# Substitutions in a nanobody designed against a Roadblock/LAMTOR2 domain-containing protein

The target was a Roadblock/LAMTOR2 domain-containing protein from Nitrososphaerota.

Target sequence: MSSQISLTSVSHACDTLLANQSIRSICIIDPLGNLIFEKNQKNKIFPLTDKNSQSLFIQSVLDVALKKDFDEQIGLLKYNVSYRDKMNFITIPIFGFVVLISVDPHENCELIANTAIKIYEIIFKNFSHSDS

Starting nanobody, numbered sequentially along the chain: QVQLVESGGGVVQPGRSLRLSCAASGFTFSLNVMGWYRQAPGKQRELVASIFPGDGSTNYADSVKGRFTISRDNSKNTMYLQMNSLKPEDTAVYYCAKNYISNGELRPRYWGQGTQVTVSS

Computed backbone of the complex, before any changes:
């Protein structure tokens, strides 16, 4: 069974989330750490070079993969948040790839993460259930 | 490590056909936007065709619509470009590329080495 994702639906989800001006960027990363899709907030720049961004993507995928070792015992990982002085990151595992959201500091990352999960659950549920 | 290897180029007469292949590895092929680009001598590299994951929607440059067909076989991690009714203006080095979408625009990130297509009498 192949997993299929509509890039139109992903783009619409990104637009919905980016209505929140505190969100700087949204990146969709495949299971091997490769960027598939990104969308940036108007007039905001992601501050990392391509080399450092690739390292961040790989690290985000590995972090999720390592944490899945405990799914049987303590349930599925919903998201991680990295709080930093200049930017926060929300990492959300979804059907084998990672949604990485960067957010201005001092913002409510839990609210943003839960909103993003709800949007993506609806999108991916429709595709997954229609395939079974 | 992303690797893209093109094959199938050659020298053909106008009106004939060629089929290009691109073998891919190092990324999740079925989840990525793939494209064929070409570069004629002295010109900038241009998008010829792209194929999206999921519904497999395709886009073509106006100069090749109706003559070229892009396709993919996810089980073989291979993309194809069927080139029919070839014209001398199709002469170029053809490149396979792995792309991503950035702010609504298709952006190539990794390239193959290219395969030469020459259409001449």
């Amino acid at each position: 069974m192949s997993s299929q994702i509509s890039l139109t639906s992903v783009s619409h989800a990104c637009d919905t989330l980016l209505a929140n001006q505190s969100i700087r960027s949204i990146c969709i990363i495949d299971p091997l750490g490769n960027l598939i899709f990104e969308k940036n907030q108007k007039n905001k720049i992601f501050p990392l070079t391509d080399k450092n961004s690739q390292s961040l993507f790989i690290q985000s995928v590995l972090d999720v993969a390592l944490k899945k070792d405990f799914d049987e015992q303590i349930g599925l990982l919903k998201y991680n948040v990295s709080y930093r002085d200049k930017m926060n990151f929300i990492t959300i595992p979804i059907f084998g790839f990672v949604v990485l959201i960067s957010v201005d500091p001092h913002e409510n990352c839990e609210l943003i993460a839960n909103t993003a999960i709800k949007i993506y659950e609806i999108i991916f549920k429709n595709f997954s259930h229609s395939d079974s | 490590q992303v690797q893209l290897v093109e094959s199938g180029g050659g020298v053909v007469q106008p009106g004939r056909s060629l089929r290009l292949s691109c073998a891919a590895s190092g990324f999740t092929f079925s989840l990525n936007v793939m494209g064929w680009y070409r570069q004629a001598p002295g010109k900038q590299r241009e998008l010829v065709a792209s194929i999206f994951p999921g519904d497999g929607s395709t886009n073509y440059a106006d100069s090749v619509k109706g003559r070229f067909t892009i396709s993919r076989d996810n089980s073989k991690n291979t993309m194809y470009l069927q080139m029919n009714s070839l014209k001398p203006e199709d002469t170029a080095v053809y490149y396979c590329a792995k792309n991503y979408i950035s702010n609504g625009e298709l952006r190539p990130r990794y390239w193959g080495q290219g395969t030469q297509v020459t259409v001449s009498s």

All structures and binding effects were computed rather than measured, and may be mistaken.

## 1. L31F and N32L

Following L31F and N32L in CDR1, the complex was predicted to be less stable. In the parent, Leu31 packed against target Phe97 and Asn32 hydrogen-bonded to target Asp30. The variant had no reliable pose. Leucine cannot supply that side-chain bond, but the two substitutions' effects were not separated, and neither was kept.

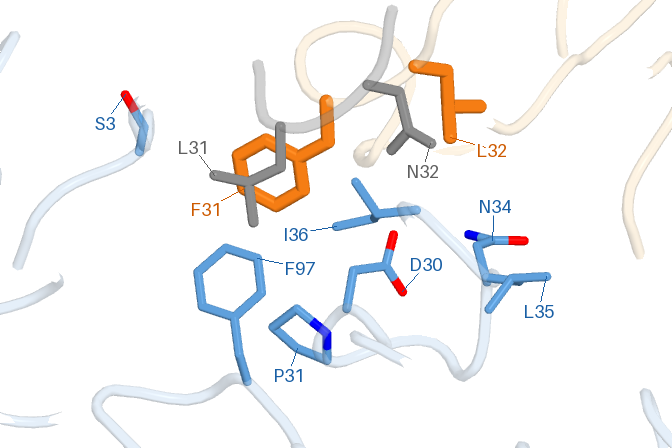
L31F and N32L near target Asp30, Ile36 and Phe97, with old side chains gray, new ones orange and target residues blue. Only one of the repeated predictions is pictured each time, with dashes for its possible hydrogen bonds; the text follows the consensus of the predictions, so the two can differ.

## 2. N103S

Taken alone, N103S in CDR3 appeared to disfavor predicted binding and was dropped. Binder Asn103 had paired backbone to backbone with target Glu38 and hydrogen-bonded to the backbone of target Asn40. The shorter serine may not reach that far, although its placement was uncertain.

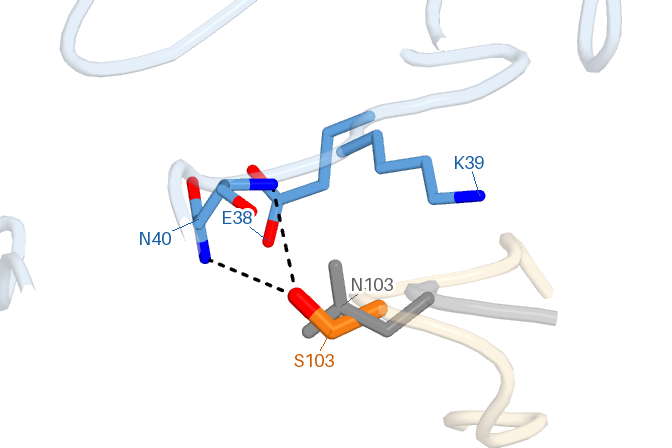
N103S beside target Glu38, Lys39 and Asn40.

## 3. I101T

Adding I101T to CDR3 was expected to weaken binding, so the parent stood. Binder Ile101 had rested against target Phe37 while its backbone paired with target Ile36 and Glu38. No dependable pose emerged; threonine retains the branched shape but is smaller and polar, probably a poorer partner for an aromatic ring.

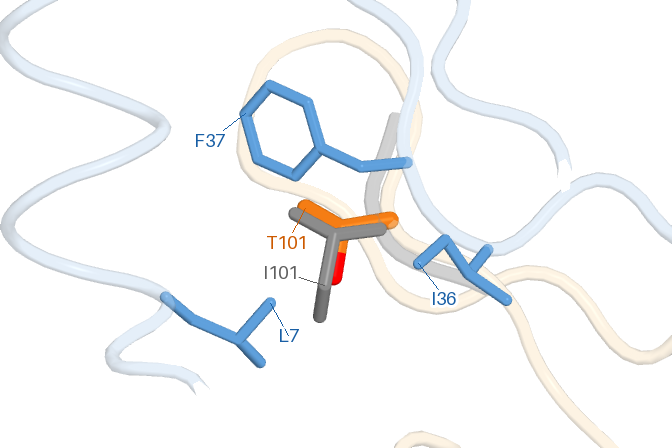
I101T with target Leu7, Ile36 and Phe37.

## 4. T28E

The T28E variant, altered in CDR1, was predicted to be an improved binder and became the parent. Like threonine, Glu28 lay against target Asp30 and bonded to it through the binder backbone, but it also reached target Pro31. Binder Leu31 gained contact with target Phe127. The added packing may have outweighed any repulsion between the neighboring acids.

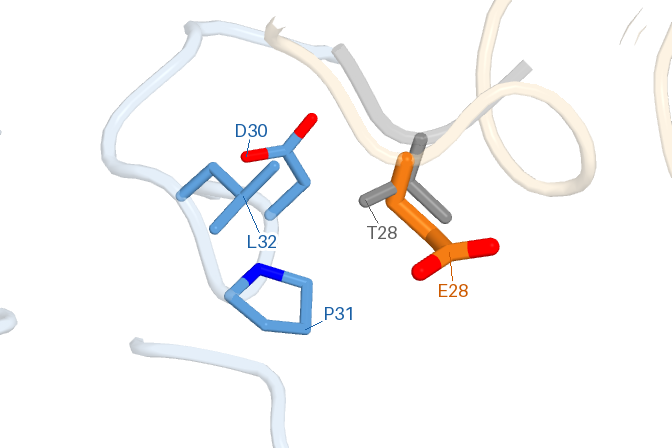
T28E beside target Asp30, Pro31 and Leu32.

## 5. N32I

With N32I in CDR1, the nanobody was predicted to bind far worse, and the substitution was discarded. Isoleucine cannot reproduce the hydrogen bond from binder Asn32 to target Asp30. Leaving that carboxylate beside a hydrocarbon was a plausible cause, though the variant could not be placed reliably.

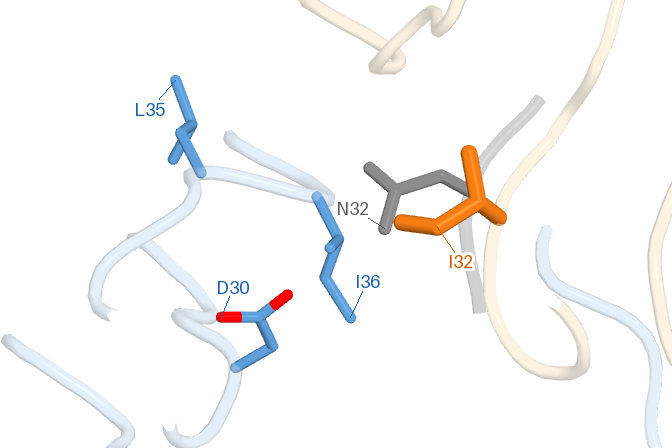
N32I near target Asp30, Leu35 and Ile36.

## 6. I101H

Following I101H in CDR3, the modelled complex was far less stable, and its geometry was uncertain. Histidine is flatter and more polar than isoleucine. Together with I101T, this suggested that target Phe37 favored a nonpolar partner, and binder Ile101 was retained.

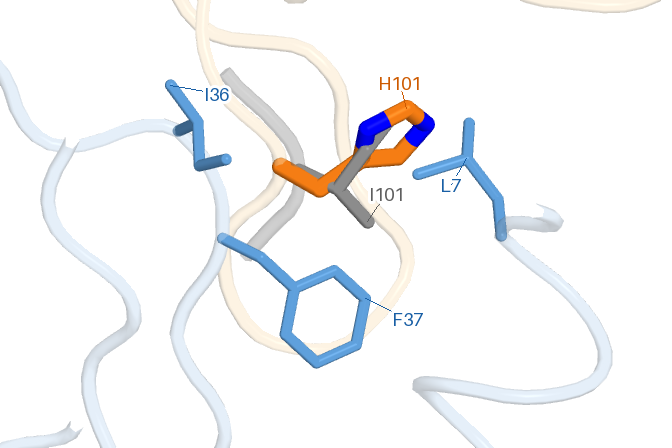
I101H with target Leu7, Ile36 and Phe37.

## 7. S30P

On its own, S30P in CDR1 appeared to disfavor computed binding and was not kept. Binder Ser30 had only grazed target Phe127, and proline made no consistent contact. So small a change explained little; proline may instead have constrained the loop unfavorably.

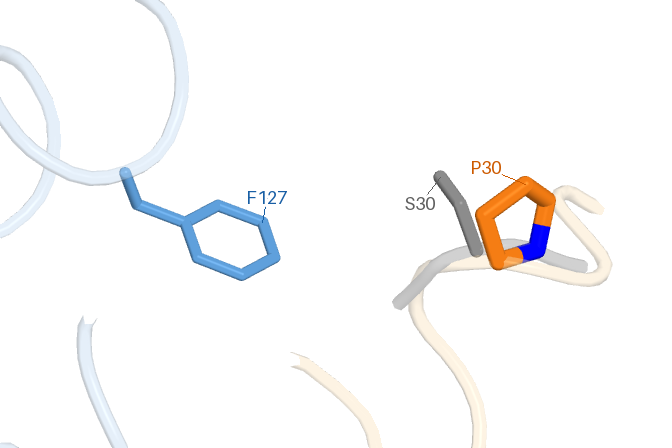
S30P near target Phe127.

## 8. Y100T

Introducing Y100T into CDR3 was expected to make binding weaker, and the parent was retained. Binder Tyr100 had spanned target Leu35, Ile36 and Glu38. Threonine contacted target Leu35, Ile36 and Phe37 and hydrogen-bonded to the Leu35 backbone. Binder Arg107 also gained salt bridges to target Glu38 and Asp50, and binder Tyr110 a hydrogen bond to target Gln54. These gains did not explain the decline, which perhaps reflected loss of the broad aromatic surface.

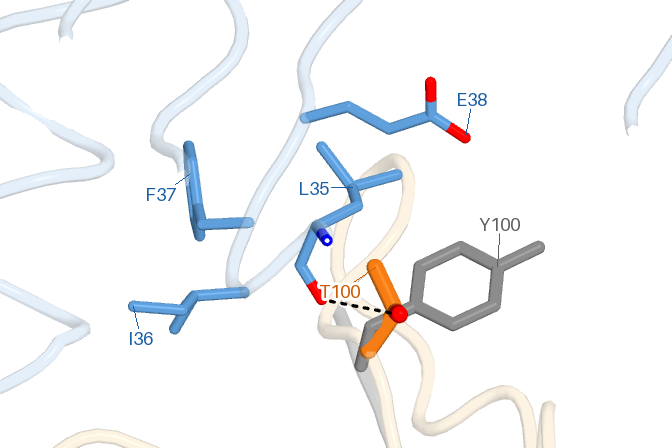
Y100T against target Leu35, Ile36, Phe37 and Glu38.

## 9. Y100K and S102K

The design carrying Y100K and S102K in CDR3 was predicted to be a severely impaired binder and was set aside. It removed the ring lying along target Leu35, Ile36 and Glu38, and the serine that hydrogen-bonded to Glu38. Lysines might seem suited to an acidic neighbor, but no trustworthy pose supported such pairing.

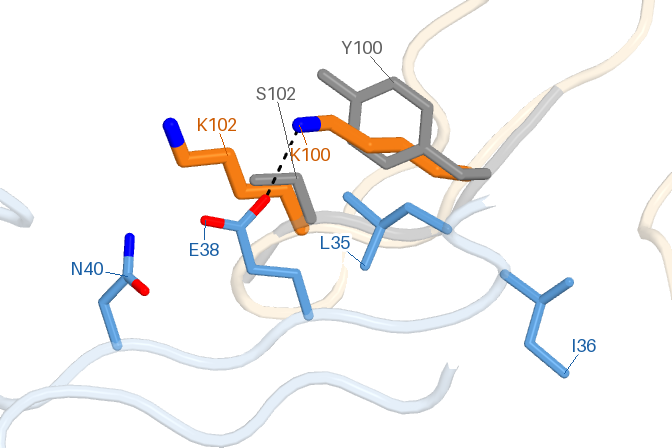
Y100K and S102K near target Leu35, Ile36, Glu38 and Asn40.

## 10. L31K

With L31K in CDR1, predicted binding was far worse, so leucine stayed. In the parent, Leu31 nestled among target Ile36, Phe97 and Phe127. Burying a charge in this hydrophobic patch would probably be costly, although the variant's own pose was unresolved.

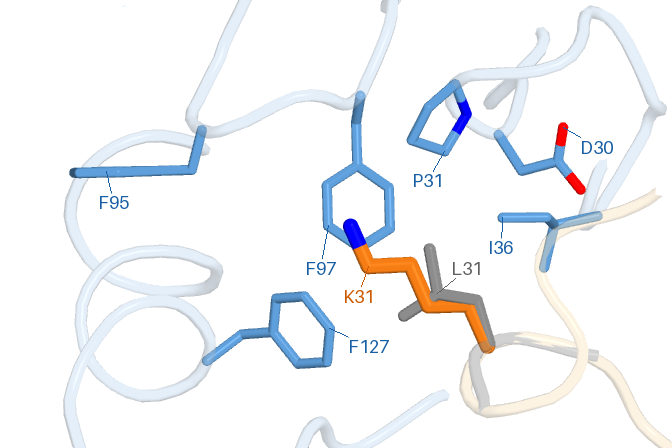
L31K laid onto the parent's pose, near target Ile36, Phe95, Phe97 and Phe127.

## 11. D55E and S102K

Following D55E in CDR2 and S102K in CDR3, the complex was predicted to be about equally stable, and neither was adopted. Binder Asp55 had brushed target Gln4 and Ile5; glutamate brushed only Gln4. Binder Lys102 still packed against target Glu38 but lacked serine's hydrogen bond, and binder Lys98 lost its packing with target Asn34. Tolerance of S102K here pointed to Y100K as the likelier liability in design 9.

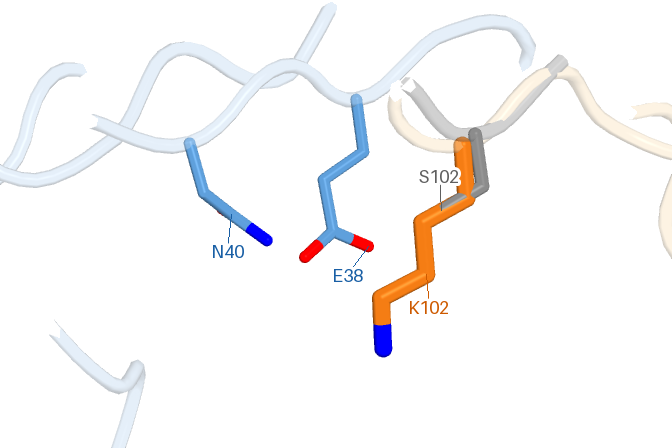
S102K beside target Glu38 and Asn40.

## 12. G26F

Taken alone, G26F in CDR1 appeared binding-neutral in the prediction and was not carried forward. Both residues hydrogen-bonded to target Asn34 through the binder backbone, an interaction that needs no side chain. The added ring found no contact of its own.

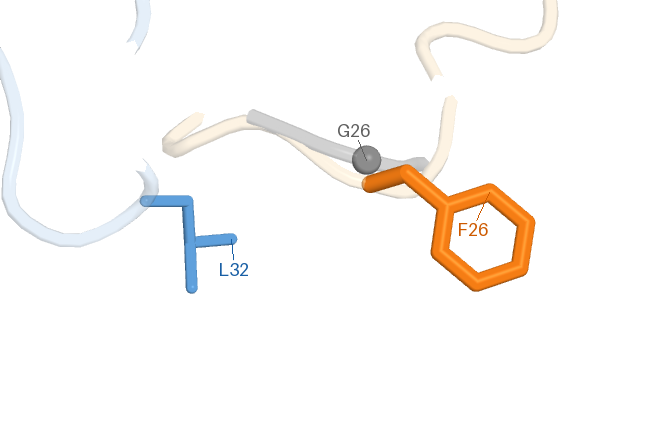
G26F near target Leu32.

## 13. F27S

Adding F27S to CDR1 was expected to make binding far weaker, and the parent stood. Binder Phe27 had leaned on target Asn34, whereas the serine variant had no well-defined pose. Beyond that contact, the ring may have supported the loop's shape, as aromatic residues here often do in nanobodies.

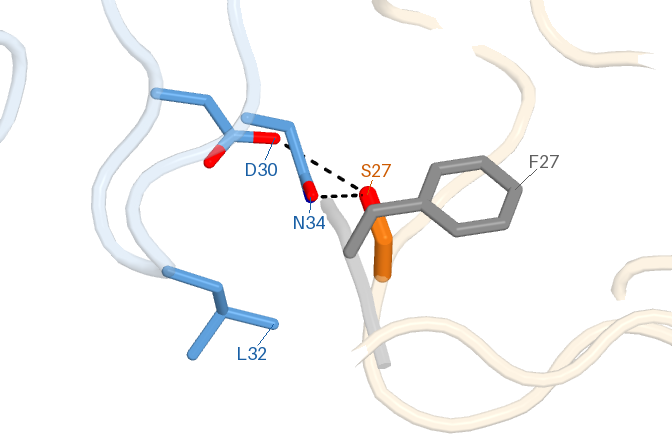
F27S with target Asp30, Leu32 and Asn34.

## 14. N103G

The N103G variant, altered in CDR3, was computed to be a greatly impaired binder and was discarded. Its placement was uncertain, but glycine has no side chain to bond to the backbone of target Asn40. Its flexibility might also loosen the pairing with target Glu38. As with serine, shortening this residue seemed costly.

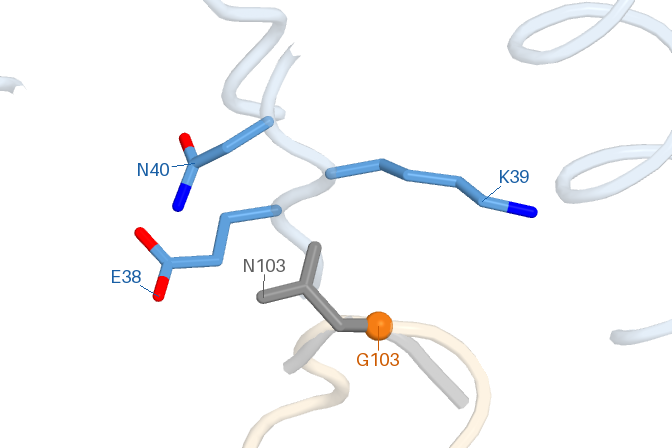
N103G beside target Glu38, Lys39 and Asn40.

## 15. N32H and P53I

With N32H in CDR1 and P53I in CDR2, the nanobody was predicted to bind better, and both entered the parent. Binder His32 preserved the hydrogen bond to target Asp30, which leucine and isoleucine side chains cannot make, and added packing against target Asp30, Asn34 and Ile36. Binder Ile53 gave up proline's contact with target Leu7 and found no lasting replacement. Meanwhile, the backbone of binder Gly54 bonded to target Gln4, and binder Tyr100 lost contact with target Ile36. Neither substitution was tested alone, so the gain belonged to the pair.

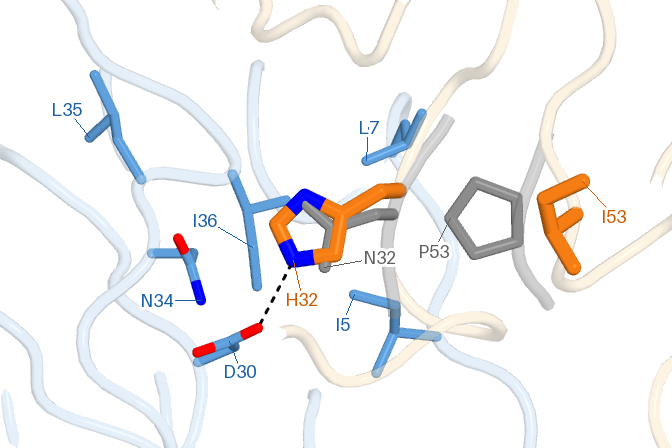
N32H and P53I with target Ile5, Leu7, Asp30, Asn34 and Ile36.

## 16. V33F

Following V33F in CDR1, the modelled complex was far less stable, and valine was retained. Binder Val33 had scarcely reached target Leu7; phenylalanine packed against it, and binder Glu28 picked up contact with target Pro31. These contacts did not account for the loss, though the bulky ring may have strained the neighboring loops.

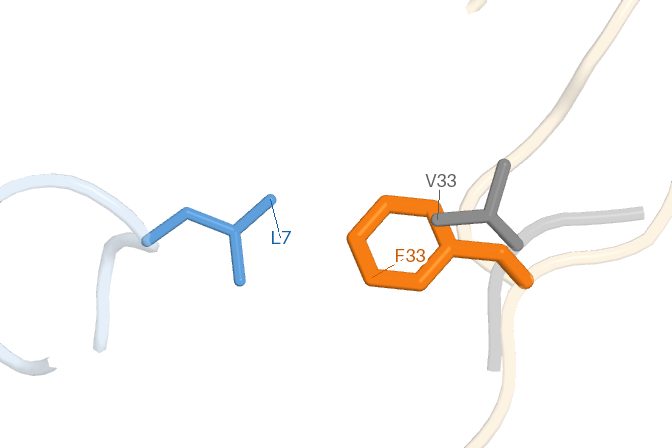
V33F beside target Leu7.

## 17. G54Q

On its own, G54Q in CDR2 appeared to favor predicted binding and was kept. Glycine's backbone bond to target Gln4 gave way to packing against that residue and a hydrogen bond to the backbone of target Ile5. Binder Tyr100 also regained target Ile36. Glutamine's length and terminal amide probably suited this N-terminal stretch of the target.

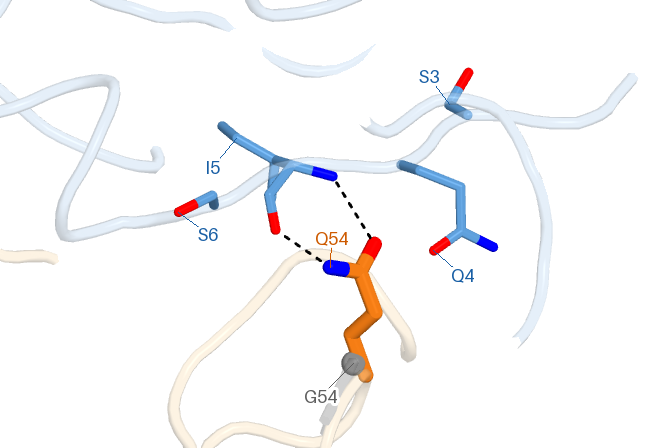
G54Q alongside target Ser3, Gln4, Ile5 and Ser6.

## The final design and what the target favored

Design 17 was the best overall. It carried T28E, N32H, P53I and G54Q and was predicted to bind far better than the starting nanobody.

Final sequence: QVQLVESGGGVVQPGRSLRLSCAASGFEFSLHVMGWYRQAPGKQRELVASIFIQDGSTNYADSVKGRFTISRDNSKNTMYLQMNSLKPEDTAVYYCAKNYISNGELRPRYWGQGTQVTVSS

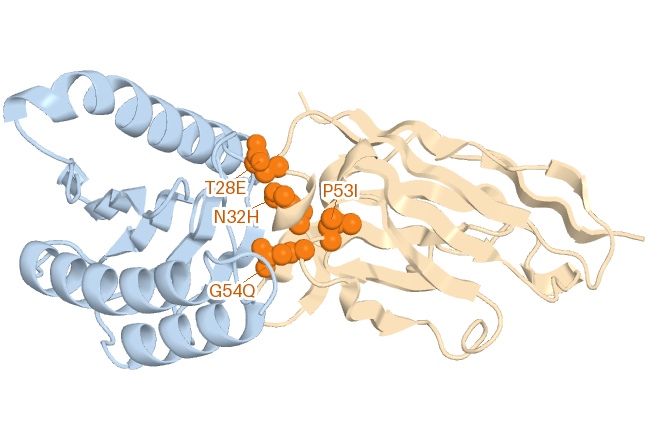
The final complex, with the target pale blue, the binder pale orange and side chains differing from the start as orange spheres.

In CDR1, the predictions favored an aromatic Phe27 against target Asn34, a long Glu28 reaching target Pro31, and a hydrophobic Leu31 against target Ile36 and Phe97. Binder position 32 appeared to need a hydrogen-bond donor for target Asp30, with histidine preferred when accompanied by Ile53. In CDR2, Phe52, which was never varied, contacted target Leu7, and Gln54 supplied an amide for the target backbone.

In CDR3, the favored designs paired their backbone with the target strand at Ile36 and Glu38. They kept an aromatic Tyr100, a nonpolar Ile101 against target Leu7 and Phe37, and the Asn103 amide. Binder Lys98 and Arg109, both untested, bonded to the backbones of target Leu35 and Asp50, respectively, while binder positions 26, 55 and 102 tolerated the substitutions tried.

The predictions argued against proline at binder position 30, lysine at 31, aliphatic residues at 32, a bulky ring at 33, polar residues at 101, and smaller side chains at 27, 100 or 103.